# Nanobody changes at the surface of a DUF1330 protein

A lone histidine, set among helical leucines and bordered by a charged loop, marked this site on a DUF1330 domain-containing protein from Gammaproteobacteria. The binder was a 117-residue nanobody. All structures and binding outcomes here were predicted by computation, and none was checked by experiment.

Target sequence: MDVLNQLYPSDSQMDRLKNSPNSGEIHLLNLFKFREQAEYADGRESTLTGREAYDLYGQPMANILKKYGAEVVFYSEITGLILGQVDDLWDSFVIVKYPSRKALLEMTSSEEFKALSIHREAGLAGQLNIETKAP

Starting nanobody: EVQLVESGGGLVQPGGSLTLSCAASGFKVSSAYMAWYRQAPGKKRELVAYIAWLGLLDYMKSVKGRFTISRDNAKNSVYLQMNSLRAEDTAVYYCAAIDVKTFLLYWGQGTLVTVSS

In silico complex, binder last:
């Protein structure tokens, strides 16, 4: 099974969100892979690790989510596999609850997300963002 | 109500210096992500410098060593000291903040810096 971590949805993934925005409540599993050192798109040289740069985005966003009716449900560091195999294991994960796909779209279009996304891009090598729904 | 008021812009010759000030009200700068952005006509707005919680700060490559961001918690203000100014530094400079209490992004109205060539 091939895994491709990315920073943004593909066009088809984005179309799916836009075409069915009133999904009801969803839980998004975010699997993060951090860069060893921050790499900024504007060429600035940073002494931050990838995780430290990501935290300039992630810490405020954990609270900004509440403006959109969303919340962090669970966060943890990934320390190993008890079962299964993957070529490159993720570093940490977070589960975020959104009231709908529309709320996710509004959050990612926000000025807060845009202003801080340079830090997210600098710190994050990539991620999966997996939509789930509670039974 | 949160407000950010920039001041200190003006006309300056190449090699000159200016100090930009951002006076904040409605929140504490000591607990916020504070940043200076700039935008030249027809260009994208770019992050010039930031100072965040825990004292983390950084600068865009072209201004590092020439510009200094600082904050004064007693005056609830953030500053951008700009030295050795160049024509390419000509832009409208904006103070921006994300306060941990409101979780909103606030912008000042901007202050124009013109470096004459």
């Amino acid at each position: 099974m091939d895994v491709l971590n990315q920073l943004y949805p593909s066009d088809s993934q984005m179309d799916r969100l836009k075409n069915s925005p009133n999904s009801g409540e969803i839980h998004l599993l975010n699997l993060f892979k951090f860069r060893e050192q921050a790499e900024y798109a504007d060429g600035r040289e940073s002494t931050l690790t990838g995780r430290e740069a990501y935290d300039l985005y992630g810490q405020p966003m954990a609270n900004i989510l509440k403006k959109y009716g969303a919340e962090v449900v669970f966060y943890s560091e990934i320390t190993g596999l008890i079962l299964g195999q993957v070529d490159d294991l993720w570093d940490s994960f977070v589960i975020v609850k959104y009231p709908s796909r529309k709320a996710l779209l509004e959050m990612t279009s926000s000025e807060e997300f845009k202003a801080l996304s340079i830090h997210r891009e600098a710190g994050l090598a990539g991620q999966l963002n997996i939509e789930t729904k509670a039974p | 109500e949160v407000q950010l008021v920039e001041s200190g812009g003006g006309l300056v010759q190449p090699g000159g210096s200016l100090t930009l000030s951002c006076a904040a009200s409605g929140f504490k700068v000591s607990s916020a992500y504070m940043a200076w952005y700039r935008q030249a006509p027809g260009k994208k707005r770019e992050l010039v410098a930031y100072i965040a919680w825990l004292g983390l700060l950084d600068y865009m490559k072209s201004v590092k060593g020439r510009f200094t961001i600082s904050r004064d918690n007693a005056k609830n203000s953030v500053y951008l000291q700009m030295n050795s100014l160049r024509a390419e530094d000509t832009a409208v400079y904006y103070c921006a903040a994300i306060d941990v209490k409101t979780f909103l992004l606030y912008w000042g109205q901007g202050t124009l810096v013109t470096v004459s060539s």

Each design was made from the best one so far, called the parent, and compared with it. Residues are numbered sequentially along each chain, not by an antibody scheme.

## Aromatic residues of the CDRs

The first design carried Y33->L in CDR1, where the tyrosine had rested against target L116 and H119 and hydrogen-bonded to that histidine. The change left the nanobody a weaker predicted binder. No reliable pose emerged, but leucine has neither the ring nor the hydroxyl, and probably could not reproduce those contacts.

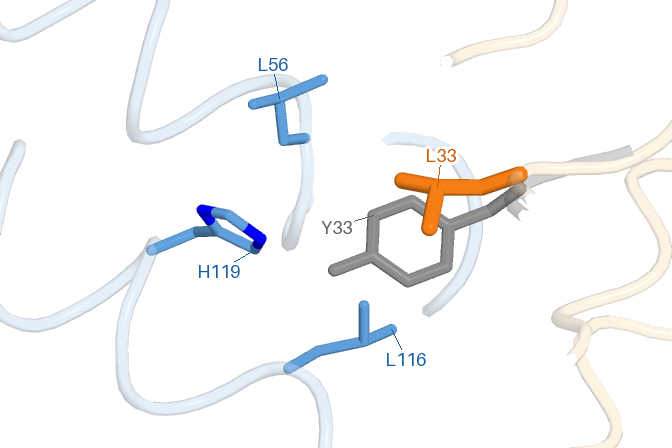
Y33->L laid onto the parent's pose, with the old side chain gray, the new one orange, and target L56, L116 and H119 blue. Dashes in these pictures mark polar contacts in a single prediction; the description keeps to bonds found in a majority of the models.

W53->F + D58->E altered CDR2. W53 had lain against target L56 and P60 with a hydrogen bond to Q59, while D58 had only grazed target R44, E45 and S46. With both changes, predicted binding was impaired relative to the parent, and the binder could not be placed with confidence. Phenylalanine's smaller ring and lack of an indole NH may have mattered, though neither change was tested alone.

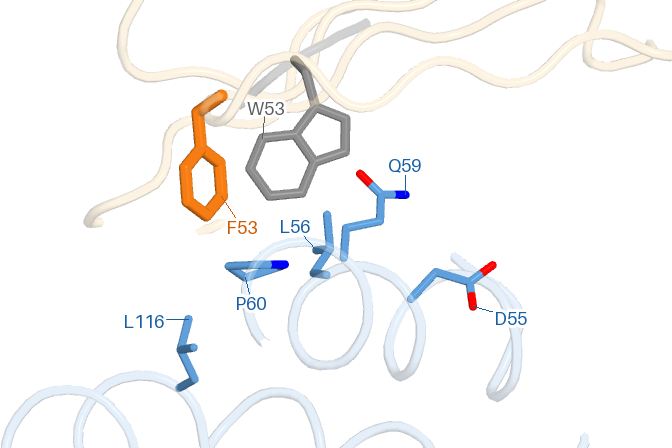
W53->F beside target D55, L56, Q59, P60 and L116.

F103->G removed a CDR3 ring that had leaned on target N63. The change greatly strengthened predicted binding, and this design became the parent. The glycine itself hardly met the target, but binder V100 now settled on target P60 and made a backbone hydrogen bond to N63. Framework Y37 lost its bond to the backbone of target A115. Less bulk, or glycine's backbone freedom, probably let CDR3 seat better.

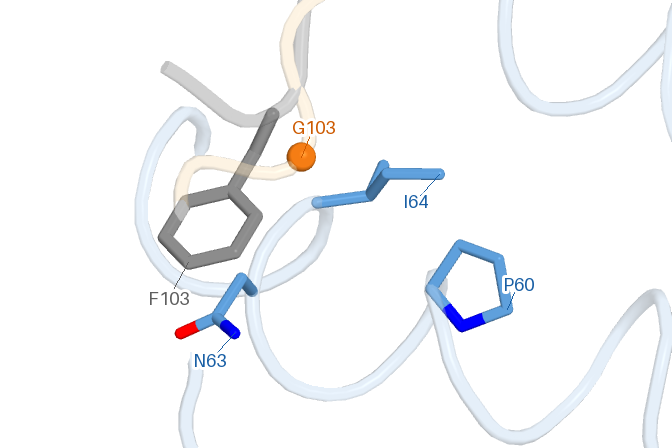
F103->G near target P60, N63 and I64.

Y33->G + Y50->H changed both tyrosines that lay against target H119. Y33 had also touched target L116, and Y50, in CDR2, target L56. Following these changes, the modelled complex showed severely impaired binding and had no dependable pose. Loss of aromatic surface around the target's histidine was a likely cause, although the share due to Y50->H was unknown.

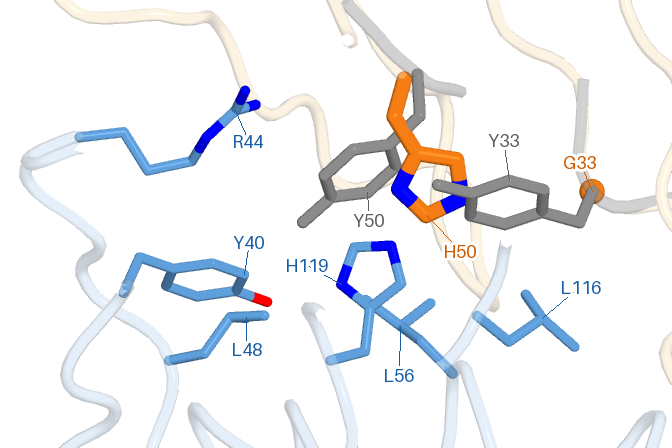
Y33->G + Y50->H laid onto the parent's pose, with target residues including L56, L116 and H119.

Y59->W enlarged a CDR2 residue that had only brushed target R44. The prediction placed this design far below the parent. Tryptophan made similarly faint contact, while framework K64 traded a hydrogen bond to the backbone of target E45 for a salt bridge with the same residue. These small shifts did not explain so large a drop.

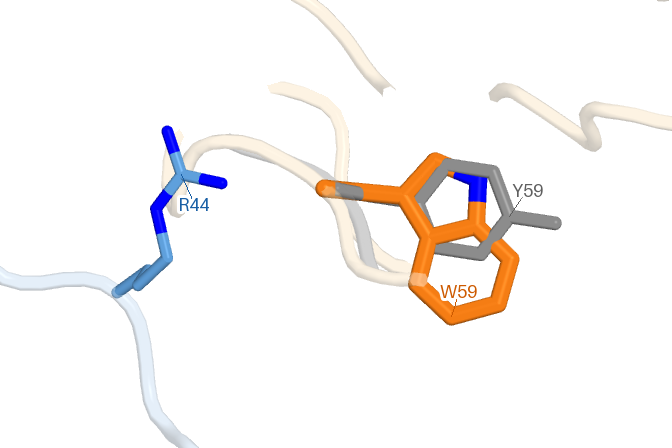
Y59->W next to target R44.

Y33->H put a smaller, more polar ring where tyrosine had met target L116 and H119. It left the nanobody a much weaker binder in the prediction, with no trustworthy placement. An aromatic ring alone was apparently insufficient, perhaps because histidine lacks tyrosine's reach and hydrophobic area.

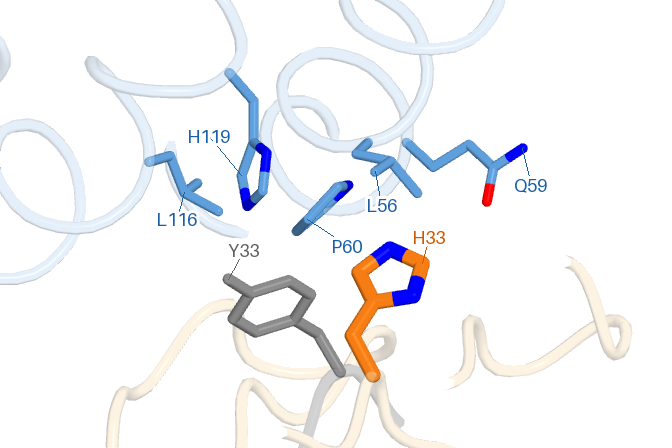
Y33->H among target L56, Q59, P60, L116 and H119.

## The rim near target K67 and R44

L104->D replaced a CDR3 leucine that had lain alongside target K67. Carrying it, the binder improved in predicted binding and became the parent, with G103 retained. The aspartate formed a salt bridge with K67, and the backbone of binder G103 gained a hydrogen bond to that lysine. A carboxylate can pair with the lysine's charged tip as leucine cannot, which likely accounted for the gain.

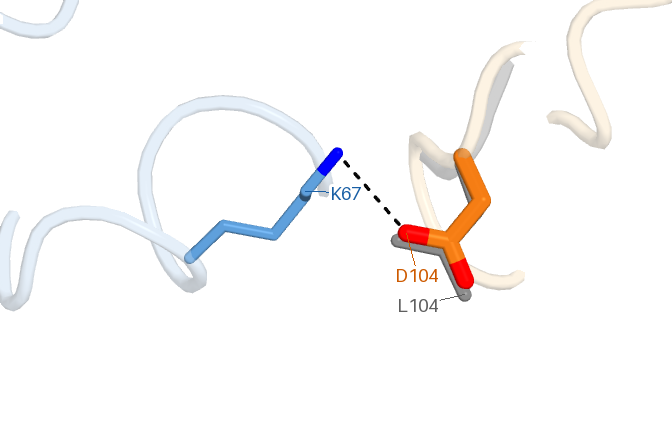
L104->D beside target K67.

D58->P changed the CDR2 aspartate that had skimmed target R44, E45 and S46. It sharply weakened computed binding. Proline made contact with target L48, but binder K64 lost its hydrogen bond to the backbone of target E45. Proline restricts the backbone and has no amide hydrogen, so it may have distorted the stretch facing the target's loop.

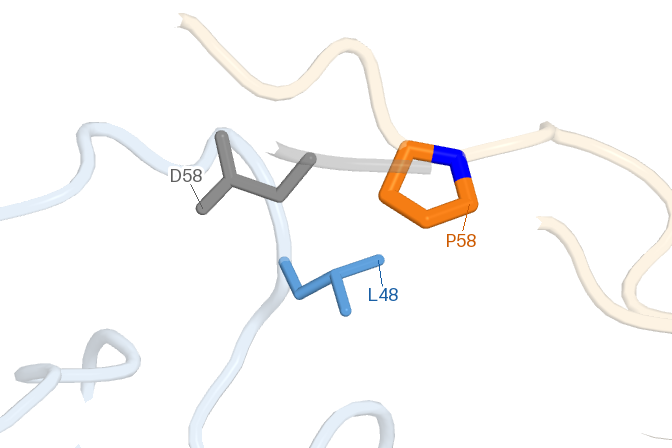
D58->P near target L48, with the parent laid onto the new pose.

## CDR1 and CDR3 against the helices

Y33->G, this time alone, removed the side chain that had contacted target L116 and H119. Afterward the complex showed heavily impaired binding in the model, and its arrangement was uncertain. The loss of this tyrosine was thus costly even with binder Y50 intact, presumably because it left a gap over those target residues.

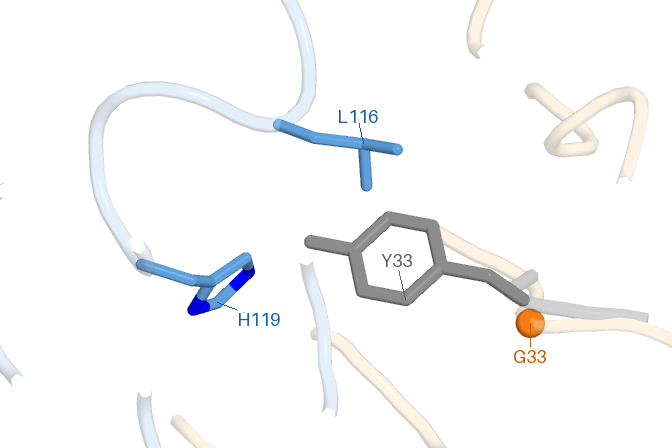
Y33->G laid onto the parent's pose by target L116 and H119.

V100->I added a carbon to the CDR3 residue that had sat on target P60 and bonded through its backbone to N63. The calculation put it about level with the parent, so valine stayed. Isoleucine kept the backbone bond and rested on target Q59 instead, and binder W53 picked up a hydrogen bond to Q59. Either branched hydrophobic side chain seemed to fit.

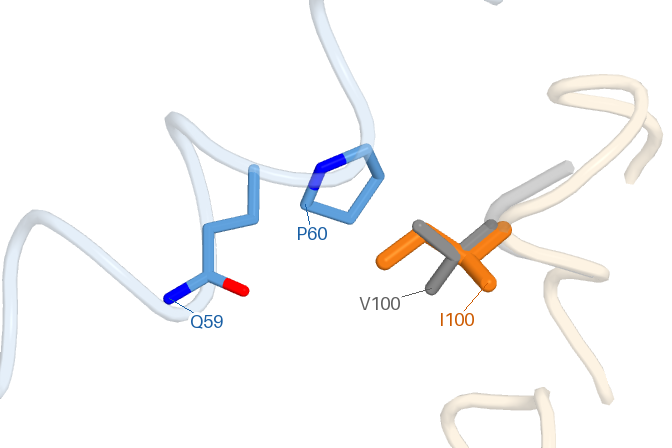
V100->I beside target Q59 and P60.

Y33->Q put a flexible amide in place of the ring that had covered target L116 and H119. It made the nanobody a far weaker predicted binder. Glutamine turned to target L56, touching it and hydrogen-bonding to its backbone. Binder D58 gained a hydrogen bond to target S46, and binder D104 came close to the like charge of target E112. The new bonds apparently could not replace tyrosine's fit against H119.

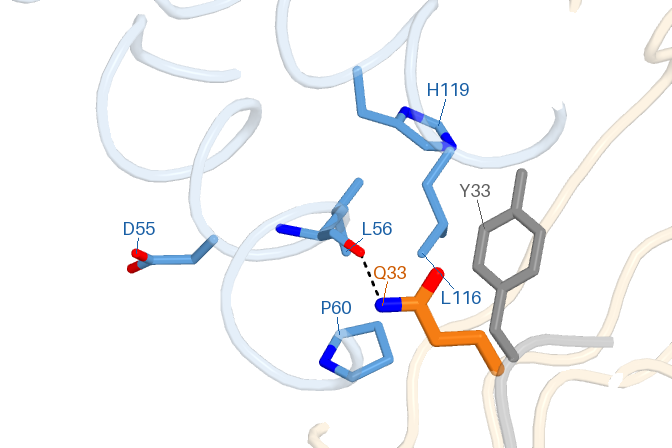
Y33->Q among target D55, L56, P60, L116 and H119.

In CDR3, T102->Q + L105->K changed a threonine at the fringe of target N63 and K67 and a leucine that had pressed against target E111 and E112. With this pair, the binder was greatly impaired in expected binding and had no convincing pose. Lysine near glutamates might look attractive, but leucine's packing may have been worth more. The glutamine could equally have been responsible.

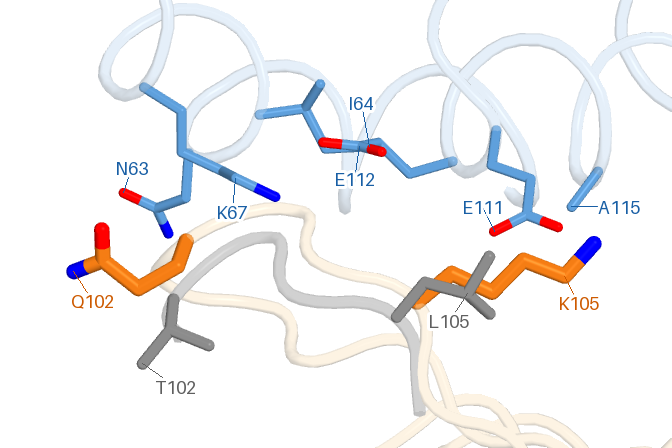
T102->Q + L105->K laid onto the parent's pose, with target residues including N63, K67, E111 and E112.

I98->N made a CDR3 position polar where isoleucine had rested on target L116. It markedly weakened modelled binding. Asparagine scarcely reached target P60, I64 and L116, although binder W53 gained a hydrogen bond to target Q59 and binder L105 met target A115. The likely cost was lost hydrophobic packing, with an amide left facing a nonpolar patch.

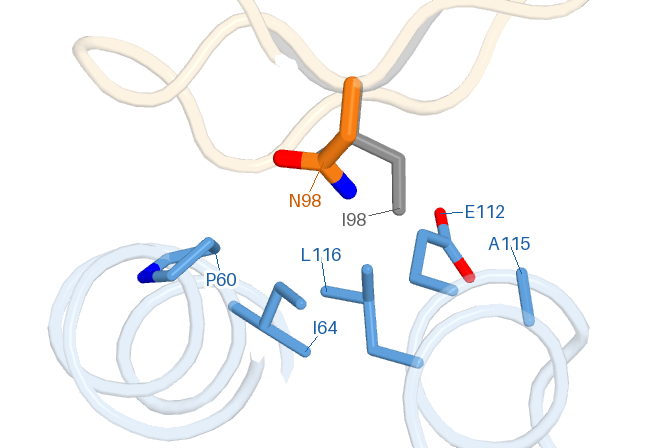
I98->N among target P60, I64, E112, A115 and L116.

## CDR2 and the target's loop

L54->N + L56->I changed two CDR2 leucines. Binder L54 had made no lasting contact, and binder L56 had only glanced off target L48 and L56. Following these changes, the complex showed improved predicted binding, and the design became the parent.

Binder I56 now nestled against both target leucines, while N54 only grazed target L56. Binder D58 formed a salt bridge with target R44, and binder Y59 and K61 made backbone hydrogen bonds to target R44 and D42, respectively. Framework L47 gave up its packing and backbone bond with R44. A closer fit at the leucines may have repositioned CDR2 along the loop, but neither change could be credited separately.

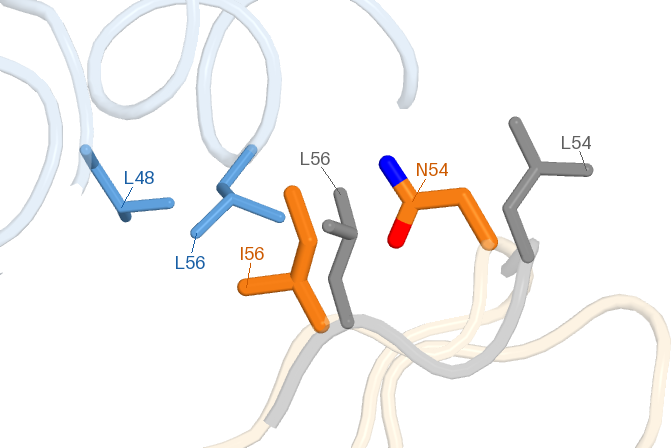
L54->N + L56->I beside target L48 and L56.

Y59->Q + I98->E changed the CDR2 tyrosine whose backbone had bonded to target R44 and the CDR3 isoleucine that now lay against target E112 and L116. The prediction ranked this design far below the parent and gave no firm pose. A carboxylate beside acidic E112 and nonpolar L116 was a plausible cause, consistent with I98->N, though the change at position 59 may also have contributed.

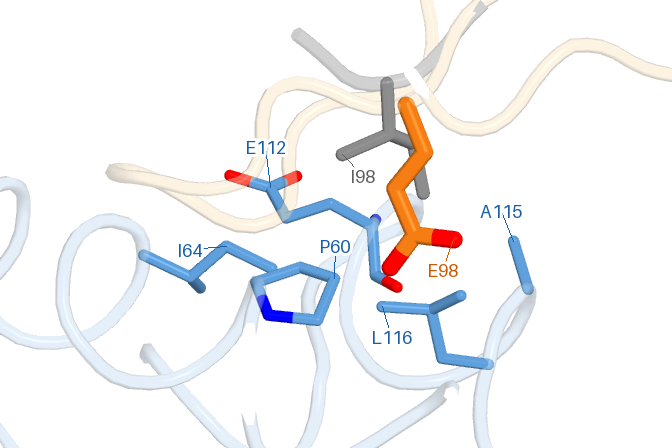
I98->E laid onto the parent's pose among target P60, I64, E112, A115 and L116.

## The whole interface

The best design overall carried L54->N + L56->I + F103->G + L104->D and was predicted to bind far better than the starting nanobody, in a confidently modelled complex.

Final sequence: EVQLVESGGGLVQPGGSLTLSCAASGFKVSSAYMAWYRQAPGKKRELVAYIAWNGILDYMKSVKGRFTISRDNAKNSVYLQMNSLRAEDTAVYYCAAIDVKTGDLYWGQGTLVTVSS

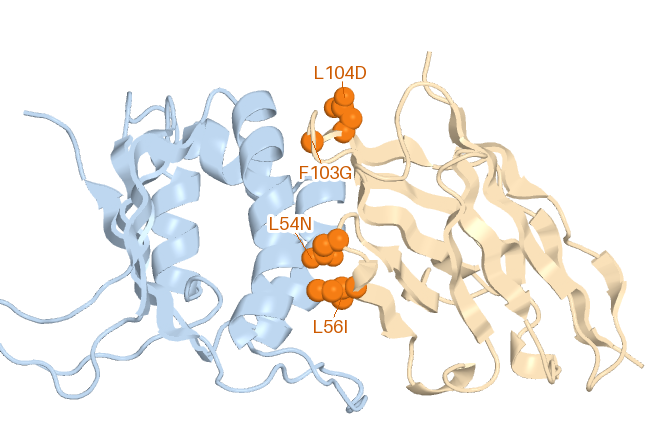
The whole final complex, with the target pale blue, the binder pale orange and the side chains that differ from the start as orange spheres.

The predictions favored an aromatic and hydrophobic center. Binder Y33 covered target L116 and H119 and hydrogen-bonded to the histidine, and leucine, histidine, glycine and glutamine all fell short there. Binder I98 appeared to need a nonpolar side chain against target L116. Binder Y50 and W53 shared target L56, and binder L105 lay along target E111 and E112, although these three were only changed alongside other positions.

Around that center, the predictions favored glycine at binder position 103, aspartate at 104 opposite target K67, and either valine or isoleucine at 100. In CDR2 they favored N54 together with I56, the latter against the target's leucines, while D58 and Y59 were kept beside target R44. The changes to avoid were replacing Y33, making position 98 polar, restoring the ring at 103, and placing proline at 58 or tryptophan at 59.